User: The target is a universal stress protein, and the binder is a 93-residue minibinder.
Target sequence: MAYKNILVGIDGSKRAERAFETAVDLAKVFSAKLYLVWVVNRDRGMDSSFGVNEDFYQDFAKRTKKQLQIYLKKAQDKGADASATVIIGSIKTVLAYDFPDQHDIDLIVLGSTGINAVEKMLQGSHTDYVVRHAKADVLVVK
Starting binder: MVEVKIEDGILYVKMEVDKALLDGKYFFVSKGENNDILGILEIDKEDGILNAKVKLEEDDDDIDNVEVNALIKDDIDTVIQLVSVDKDDIIFR

Structure prediction before any mutation:
Amino acid sequence: MAYKNILVGIDGSKRAERAFETAVDLAKVFSAKLYLVWVVNRDRGMDSSFGVNEDFYQDFAKRTKKQLQIYLKKAQDKGADASATVIIGSIKTVLAYDFPDQHDIDLIVLGSTGINAVEKMLQGSHTDYVVRHAKADVLVVK
Amino acid sequence: MVEVKIEDGILYVKMEVDKALLDGKYFFVSKGENNDILGILEIDKEDGILNAKVKLEEDDDDIDNVEVNALIKDDIDTVIQLVSVDKDDIIFR
Repeated sequence: MAYKNILVGIDGSKRAERAFETAVDLAKVFSAKLYLVWVVNRDRGMDSSFGVNEDFYQDFAKRTKKQLQIYLKKAQDKGADASATVIIGSIKTVLAYDFPDQHDIDLIVLGSTGINAVEKMLQGSHTDYVVRHAKADVLVVK
Repeated sequence: MVEVKIEDGILYVKMEVDKALLDGKYFFVSKGENNDILGILEIDKEDGILNAKVKLEEDDDDIDNVEVNALIKDDIDTVIQLVSVDKDDIIFR
């Protein structure tokens, strides 16, 4: 079994940091293309609650692009074939559907939302949503 | 003074700020470390009040923490956390 296109979700958290490191290693092992994706979440429900400031999201994405370049350099320095993208949108839709469909992603790597709520009802986390709905294999790094 | 309330699936944020702090900044509310943006705060400059009213989606029901942050418009690298409100301090109705 060989993965060809690996997506890793970046959000600046320690959990996403560990997911990034694992994804870099896997991309090297499989000689896969690694897609570093950082979604600036612009939930459609939130738009109905506020006057949406497009300038805010563009400025925040510009800041995020600078941060993501640090991760891209790290991946490239370790020998991974990597690219980096910041997307303003619905984090759940982008990670579960849009980006995987557009880039033929066969493995999605995400950090754990981490909770001892295994017995509880459906969680509201992005990682949980992607696990439940994505067609690609999903690896959750703890 | 800050108040964070969740009622009938709607997040309400109200925060008083020094009027001198309003210019040159965006104000937004997030859950977690500023990367899960819930909404942008509206500014009542007359009274120095920041307000948000955000309709929560079905899968936003696991809110442990709400942060109110400022982003400086002329310095895109700077996000300043103004307040962090843990679940125990959120008003549920």
What is the site like?

Advisor: It centers on a target helix presenting aromatic F56, Y57 and F60, acidic D55 and D59, and basic K62, R63 and K66. The binder meets it with strands and loops. All structures and binding outcomes here are computed, not measured.

User: What does Y26->E + I40->K do? Binder Y26 lies against target D55, F56 and D59, hydrogen-bonding to D59, while binder I40 touches target N53, F56 and Y57.

Advisor: Predicted affinity decreases, and no reliable pose emerges. Charges probably suit the surroundings of target F56 poorly, though neither substitution is isolated.

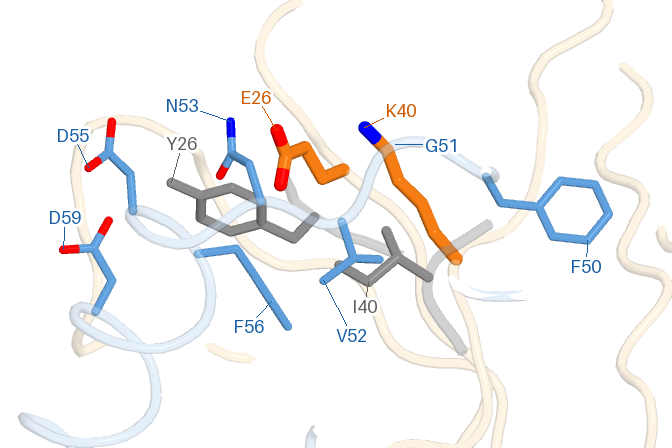
Y26->E + I40->K near target N53, D55, F56 and D59, with old side chains gray, new ones orange and target residues blue. The close-ups each come from a single predicted structure, whose polar contacts are dashed; the text goes by what most predictions agree on, which may be fewer bonds.

User: And D77->H? This loop aspartate forms a salt bridge with target K66.

Advisor: It is computed to be unfavorable. The binder's placement becomes uncertain, plausibly because the charge pair is lost.

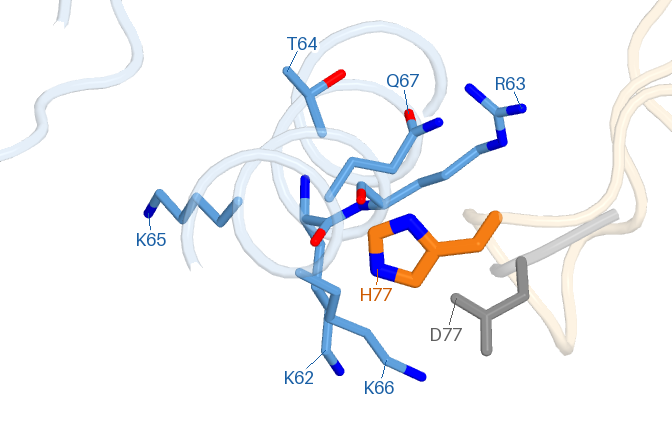
D77->H overlaid on the earlier pose, near target K62, R63 and K66.

User: What about F28->E, replacing a strand ring that rests against target F56 and F60?

Advisor: This is predicted to weaken binding, with no dependable pose. Burying a carboxylate against aromatic rings is likely costly.

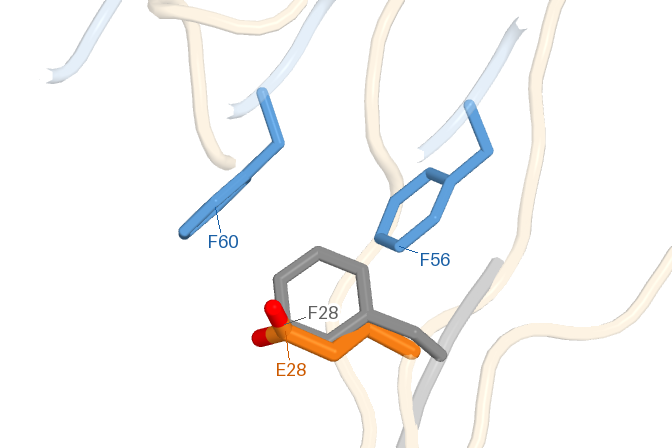
F28->E overlaid on the earlier pose, beside target F56 and F60.

User: Binder N35 sits in a loop against target D11. How does N35->L fare?

Advisor: Predicted affinity increases greatly, making this the running best. The leucine contacts target F60 instead, probably extending the nonpolar cover over the aromatic patch.

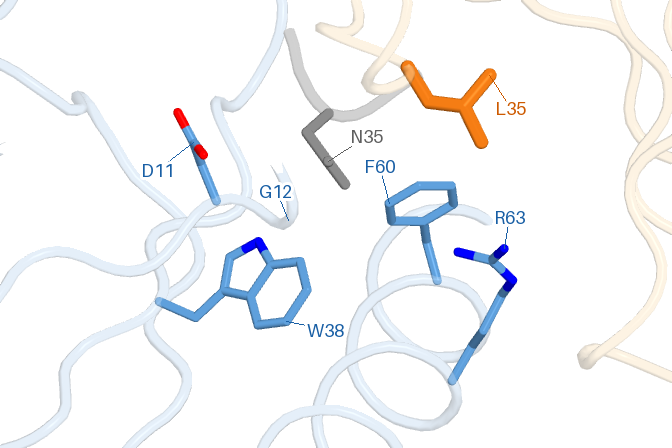
N35->L near target D11, W38 and F60.

User: What about D59->S? This binder loop residue forms a salt bridge with target K92 and touches target S125.

Advisor: Predicted affinity is about the same, so aspartate stays. Serine hydrogen-bonds to target H126, which may offset the lost bridge.

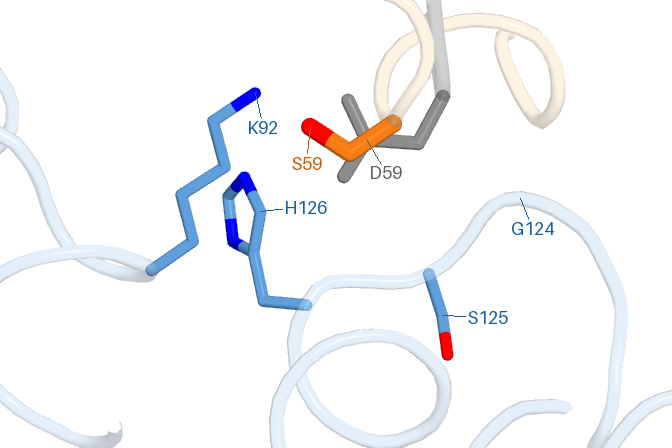
Binder D59->S near target K92, S125 and H126.

User: And D62->L, where the loop aspartate only grazes target G124?

Advisor: The substitution is computed to be neutral and is not kept. Leucine merely brushes target M121, presumably burying too little surface to matter.

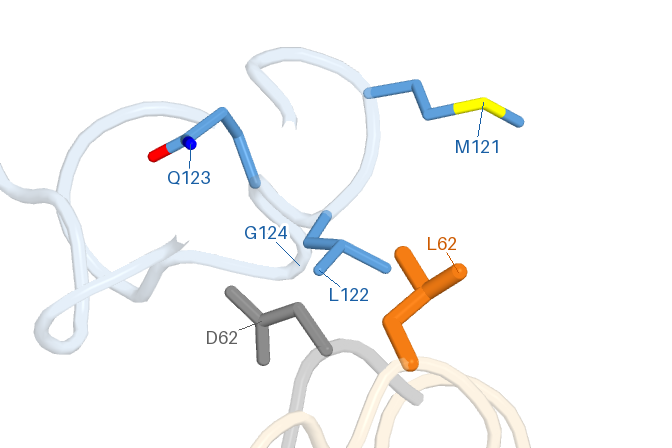
D62->L near target M121 and G124.

User: Binder E42, on a strand, leans on target F50. What does E42->I do?

Advisor: Predicted binding hardly moves, and the running best stands. Isoleucine has no consistent target contact, suggesting that the touch on F50 contributes little.

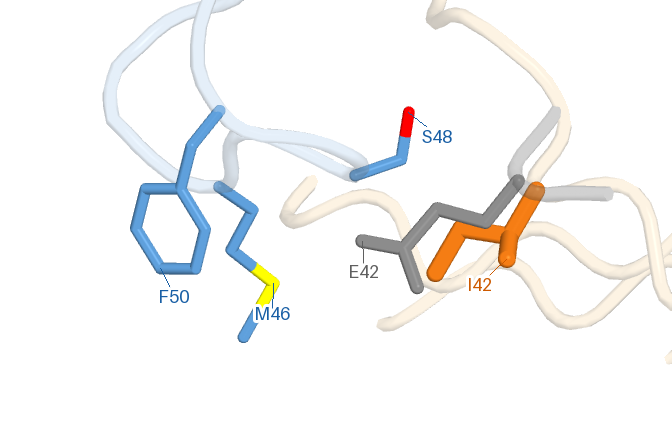
E42->I near target M46, S48 and F50.

User: How about F28->L, at the ring touching target F56 and F60?

Advisor: Predicted affinity decreases. Leucine reaches F56 but not F60, and binder Y26, L71 and I76 lose contact with target D55, F56 and K62, respectively. New contacts with target R44 and M46 apparently cannot compensate. A broad ring seems to seat this face better.

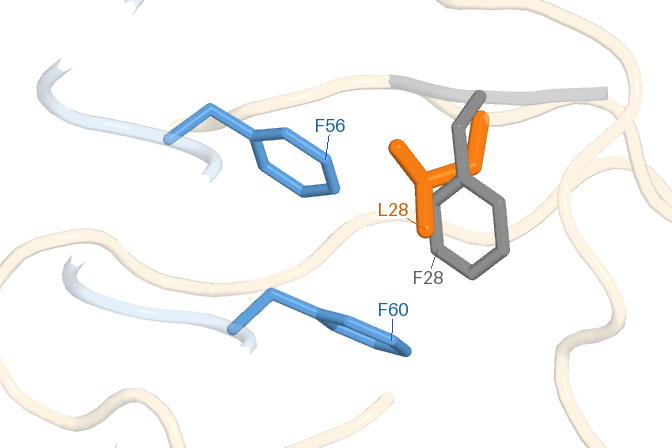
F28->L beside target F56 and F60.

User: What about E42->I + A52->G? Binder E42 touches target F50, while binder A52 has no consistent target partner.

Advisor: The candidate is computed to be unfavorable. The isoleucine meets target F50 and G51, and binder K53 also reaches F50, but binder E57 loses target R44. Since E42->I alone is neutral, glycine is the likelier cause, perhaps by loosening its strand.

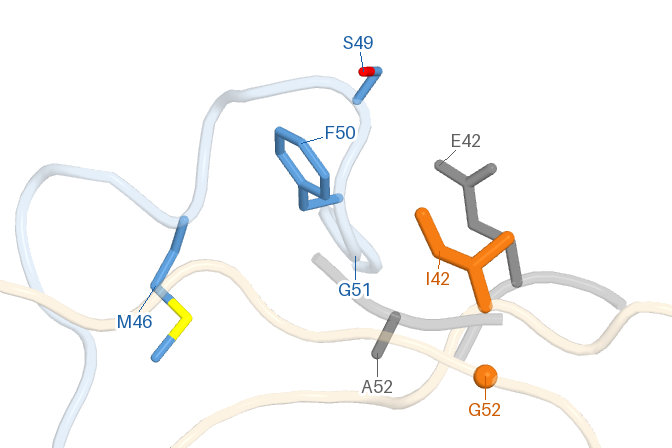
E42->I + A52->G near target M46, F50 and G51.

User: And D62->S, at the aspartate that skims target G124?

Advisor: Predicted affinity is essentially unchanged, so aspartate remains. Serine only grazes target N116, consistent with a peripheral position.

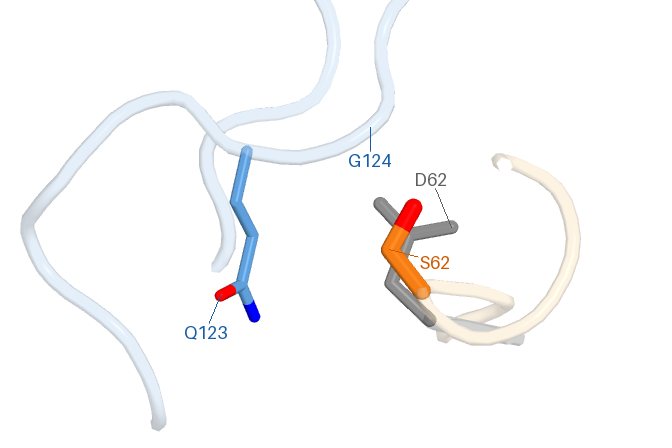
D62->S near target Q123 and G124.

User: Binder D64 lies in a loop with no lasting target contact. What does D64->E do?

Advisor: It makes no clear difference to predicted binding and is left out. The longer side chain just reaches target L122, probably too lightly to help.

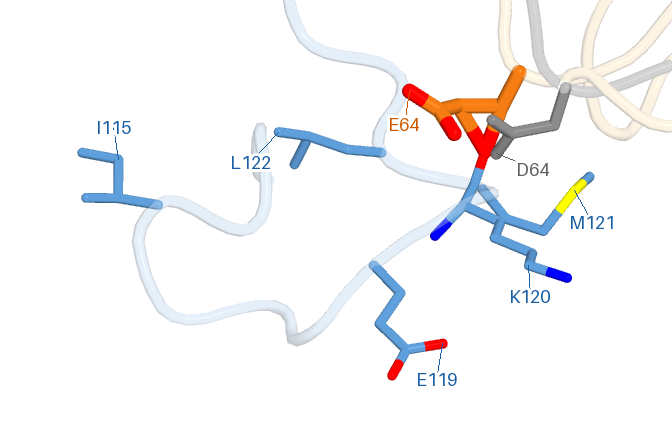
D64->E near target K120, M121 and L122.

User: How does I40->K + E42->Y fare? Binder I40 rests on target N53, F56 and Y57, and binder E42 on target F50.

Advisor: The pair is predicted to weaken binding. Tyrosine retains F50, but lysine keeps only N53. Despite a new backbone hydrogen bond between binder K55 and target R44, lost packing on the aromatic rings may dominate, although neither substitution is tested alone.

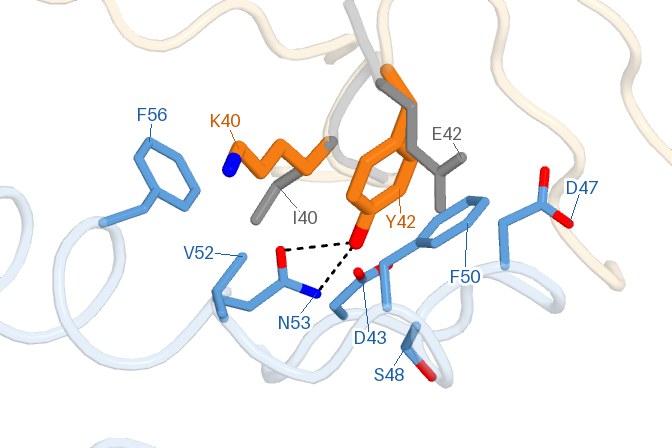
I40->K + E42->Y near target F50, N53 and F56.

User: What about D59->N, at the binder aspartate that pairs with target K92 and touches target S125?

Advisor: Predicted affinity holds level, and the running best stays. Asparagine hydrogen-bonds to K92, so the charge appears dispensable.

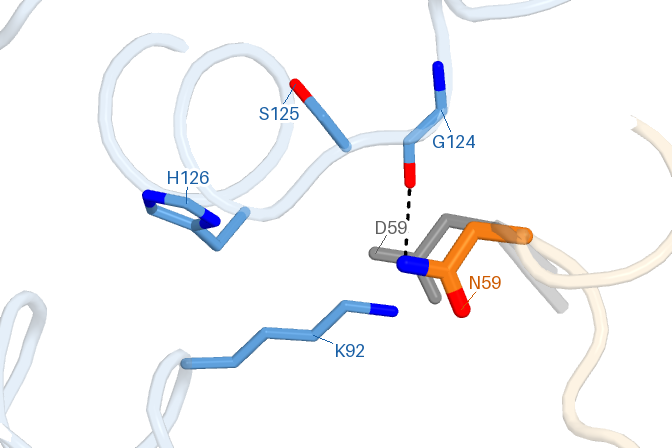
Binder D59->N near target K92, S125 and H126.

User: And L35->A, shortening the leucine that meets target F60?

Advisor: Predicted affinity decreases. Alanine only brushes target D11, N41 and I91, and is probably too short to reach F60.

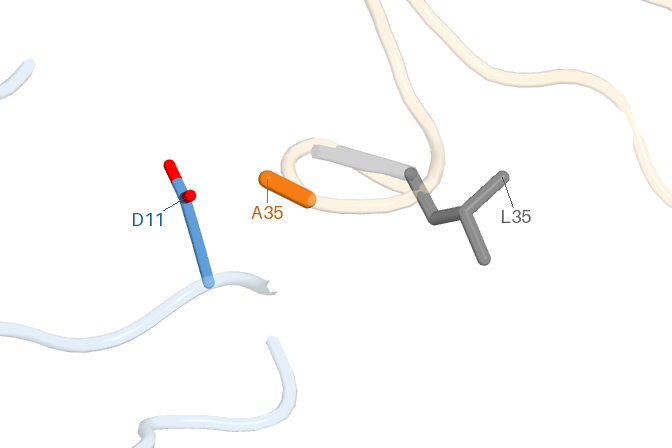
L35->A near target D11, with the old binder overlaid on the new pose.

User: What about L35->A + V79->Q? Binder L35 touches target F60, and binder V79, on a strand, touches target R63.

Advisor: This is computed to be unfavorable. Alanine rests against target D11, glutamine keeps R63 and adds a hydrogen bond to it, and binder L71 loses target F56. L35->A could explain the decline by itself, so the glutamine's effect is unclear.

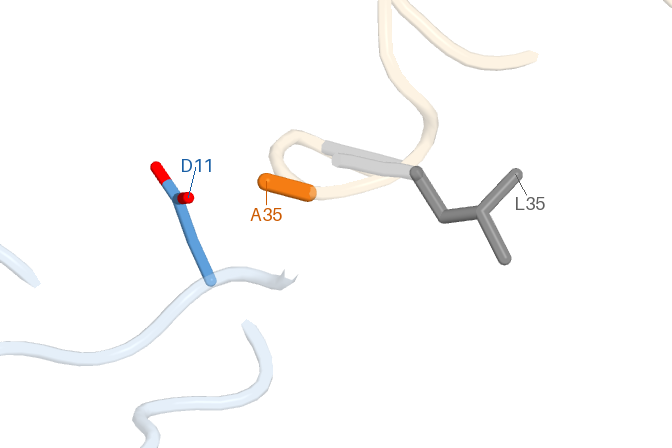
L35->A beside target D11, with the earlier binder laid onto this candidate's pose.

User: How about D59->F, putting a ring where the binder's aspartate meets target K92 and S125?

Advisor: Computed binding stays much the same, and the ring is not adopted. It lies against target G124, while binder E57 loses target R44. With serine and asparagine also neutral, this position seems broadly tolerant.

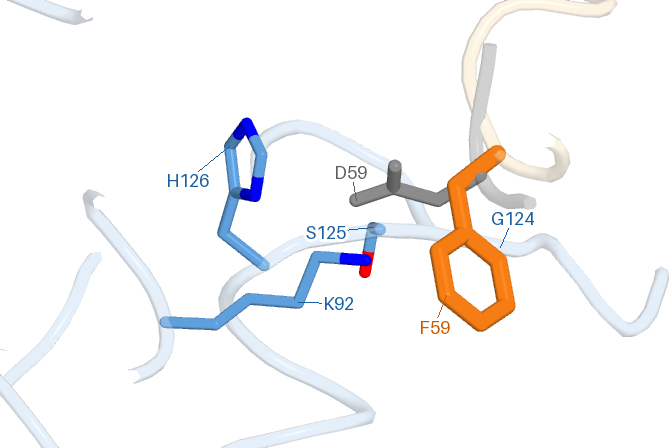
Binder D59->F near target K92, G124 and S125.

User: Binder L71 projects from a strand onto target F56 and F60. What does L71->N do?

Advisor: Predicted affinity decreases sharply, and the binder cannot be placed reliably. A polar amide likely disrupts the nonpolar packing at the center of the interface.

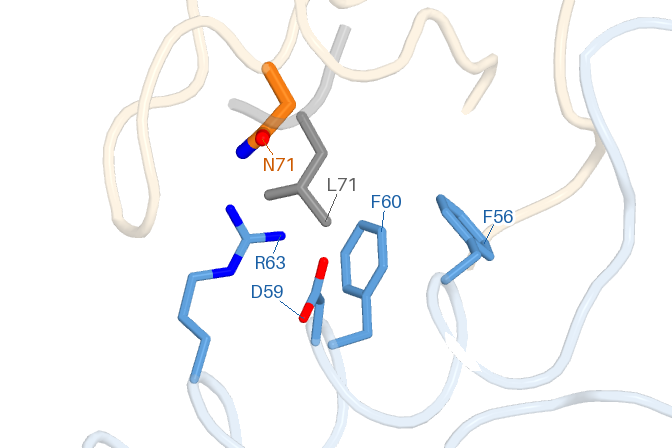
L71->N near target F56, D59, F60 and R63.

User: And D36->E + L71->M? Binder D36, on a strand, grazes target N41 and H126, while binder L71 contacts target F56 and F60.

Advisor: The candidate is predicted to strengthen binding and becomes the running best. Glutamate forms a salt bridge with target R44, touches target I91 and H126, and hydrogen-bonds to H126. Methionine keeps both rings and adds target D59. The backbone of binder I37 gains a hydrogen bond to target N41, while binder L35 leaves target F60. Longer reach may help at either position, but the credit cannot be divided.

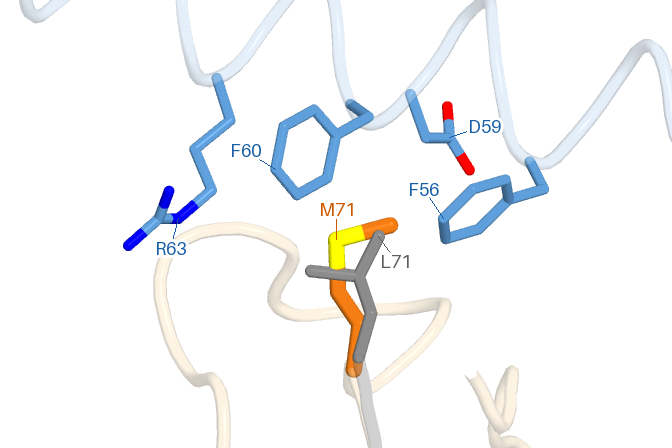
L71->M near target F56, D59, F60 and R63.

User: What about I40->V, trimming the residue against target N53, F56 and Y57?

Advisor: Predicted affinity increases, so valine joins the running best. It touches the same residues, and the contacts do not explain the gain.

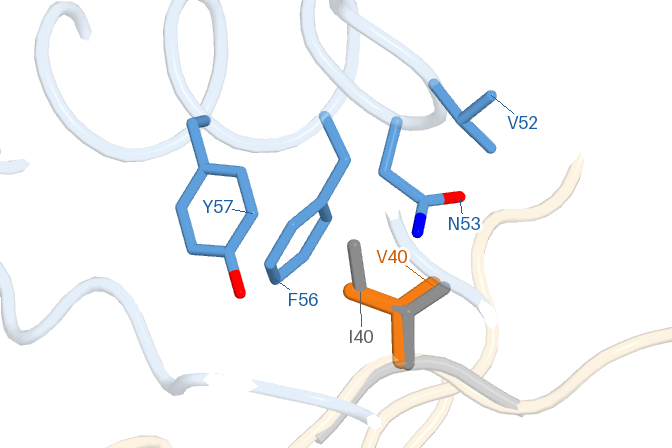
I40->V near target N53, F56 and Y57.

User: Which design is best overall?

Advisor: The one carrying N35->L + D36->E + I40->V + L71->M. Its predicted binding is far stronger than that of the starting binder, and its interface is modelled with confidence.
Final binder: MVEVKIEDGILYVKMEVDKALLDGKYFFVSKGENLEILGVLEIDKEDGILNAKVKLEEDDDDIDNVEVNAMIKDDIDTVIQLVSVDKDDIIFR

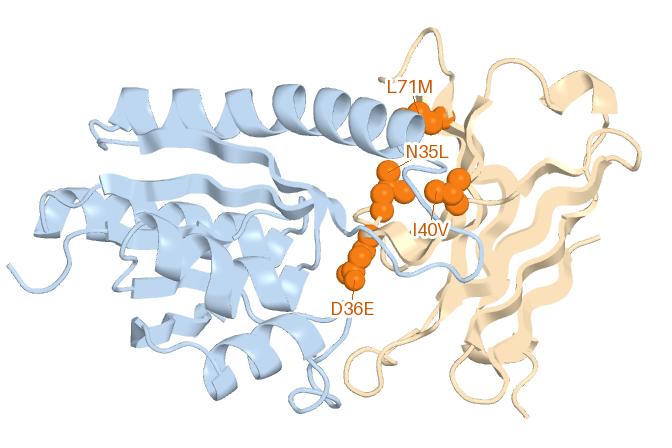
The whole final complex, with the target pale blue, the binder pale orange and side chains that differ from the start as orange spheres.

User: What does this target want from a binder?

Advisor: The predictions favor nonpolar cover over target F56, Y57 and F60. On the binder, that means an aromatic ring at 28, a small branched side chain at 40 and a sizeable hydrophobic one at 71, alongside Y26 and I37. Leucine is favored over asparagine or alanine at binder position 35, although its contact with target F60 is absent from the final model.

Around that patch, the favored design makes polar contacts: binder Y26 with target D59, binder D77 with target K66, and binder E36 with target H126. The support for binder E36 and M71 comes only as a pair.

Binder positions 42, 59, 62 and 64 tolerate the single substitutions tried, with no predicted gain. The predictions argue against placing charged or small polar side chains on the aromatic patch, shrinking the ring at binder position 28, replacing binder D77 with histidine and, probably, putting glycine into the binder strand at 52.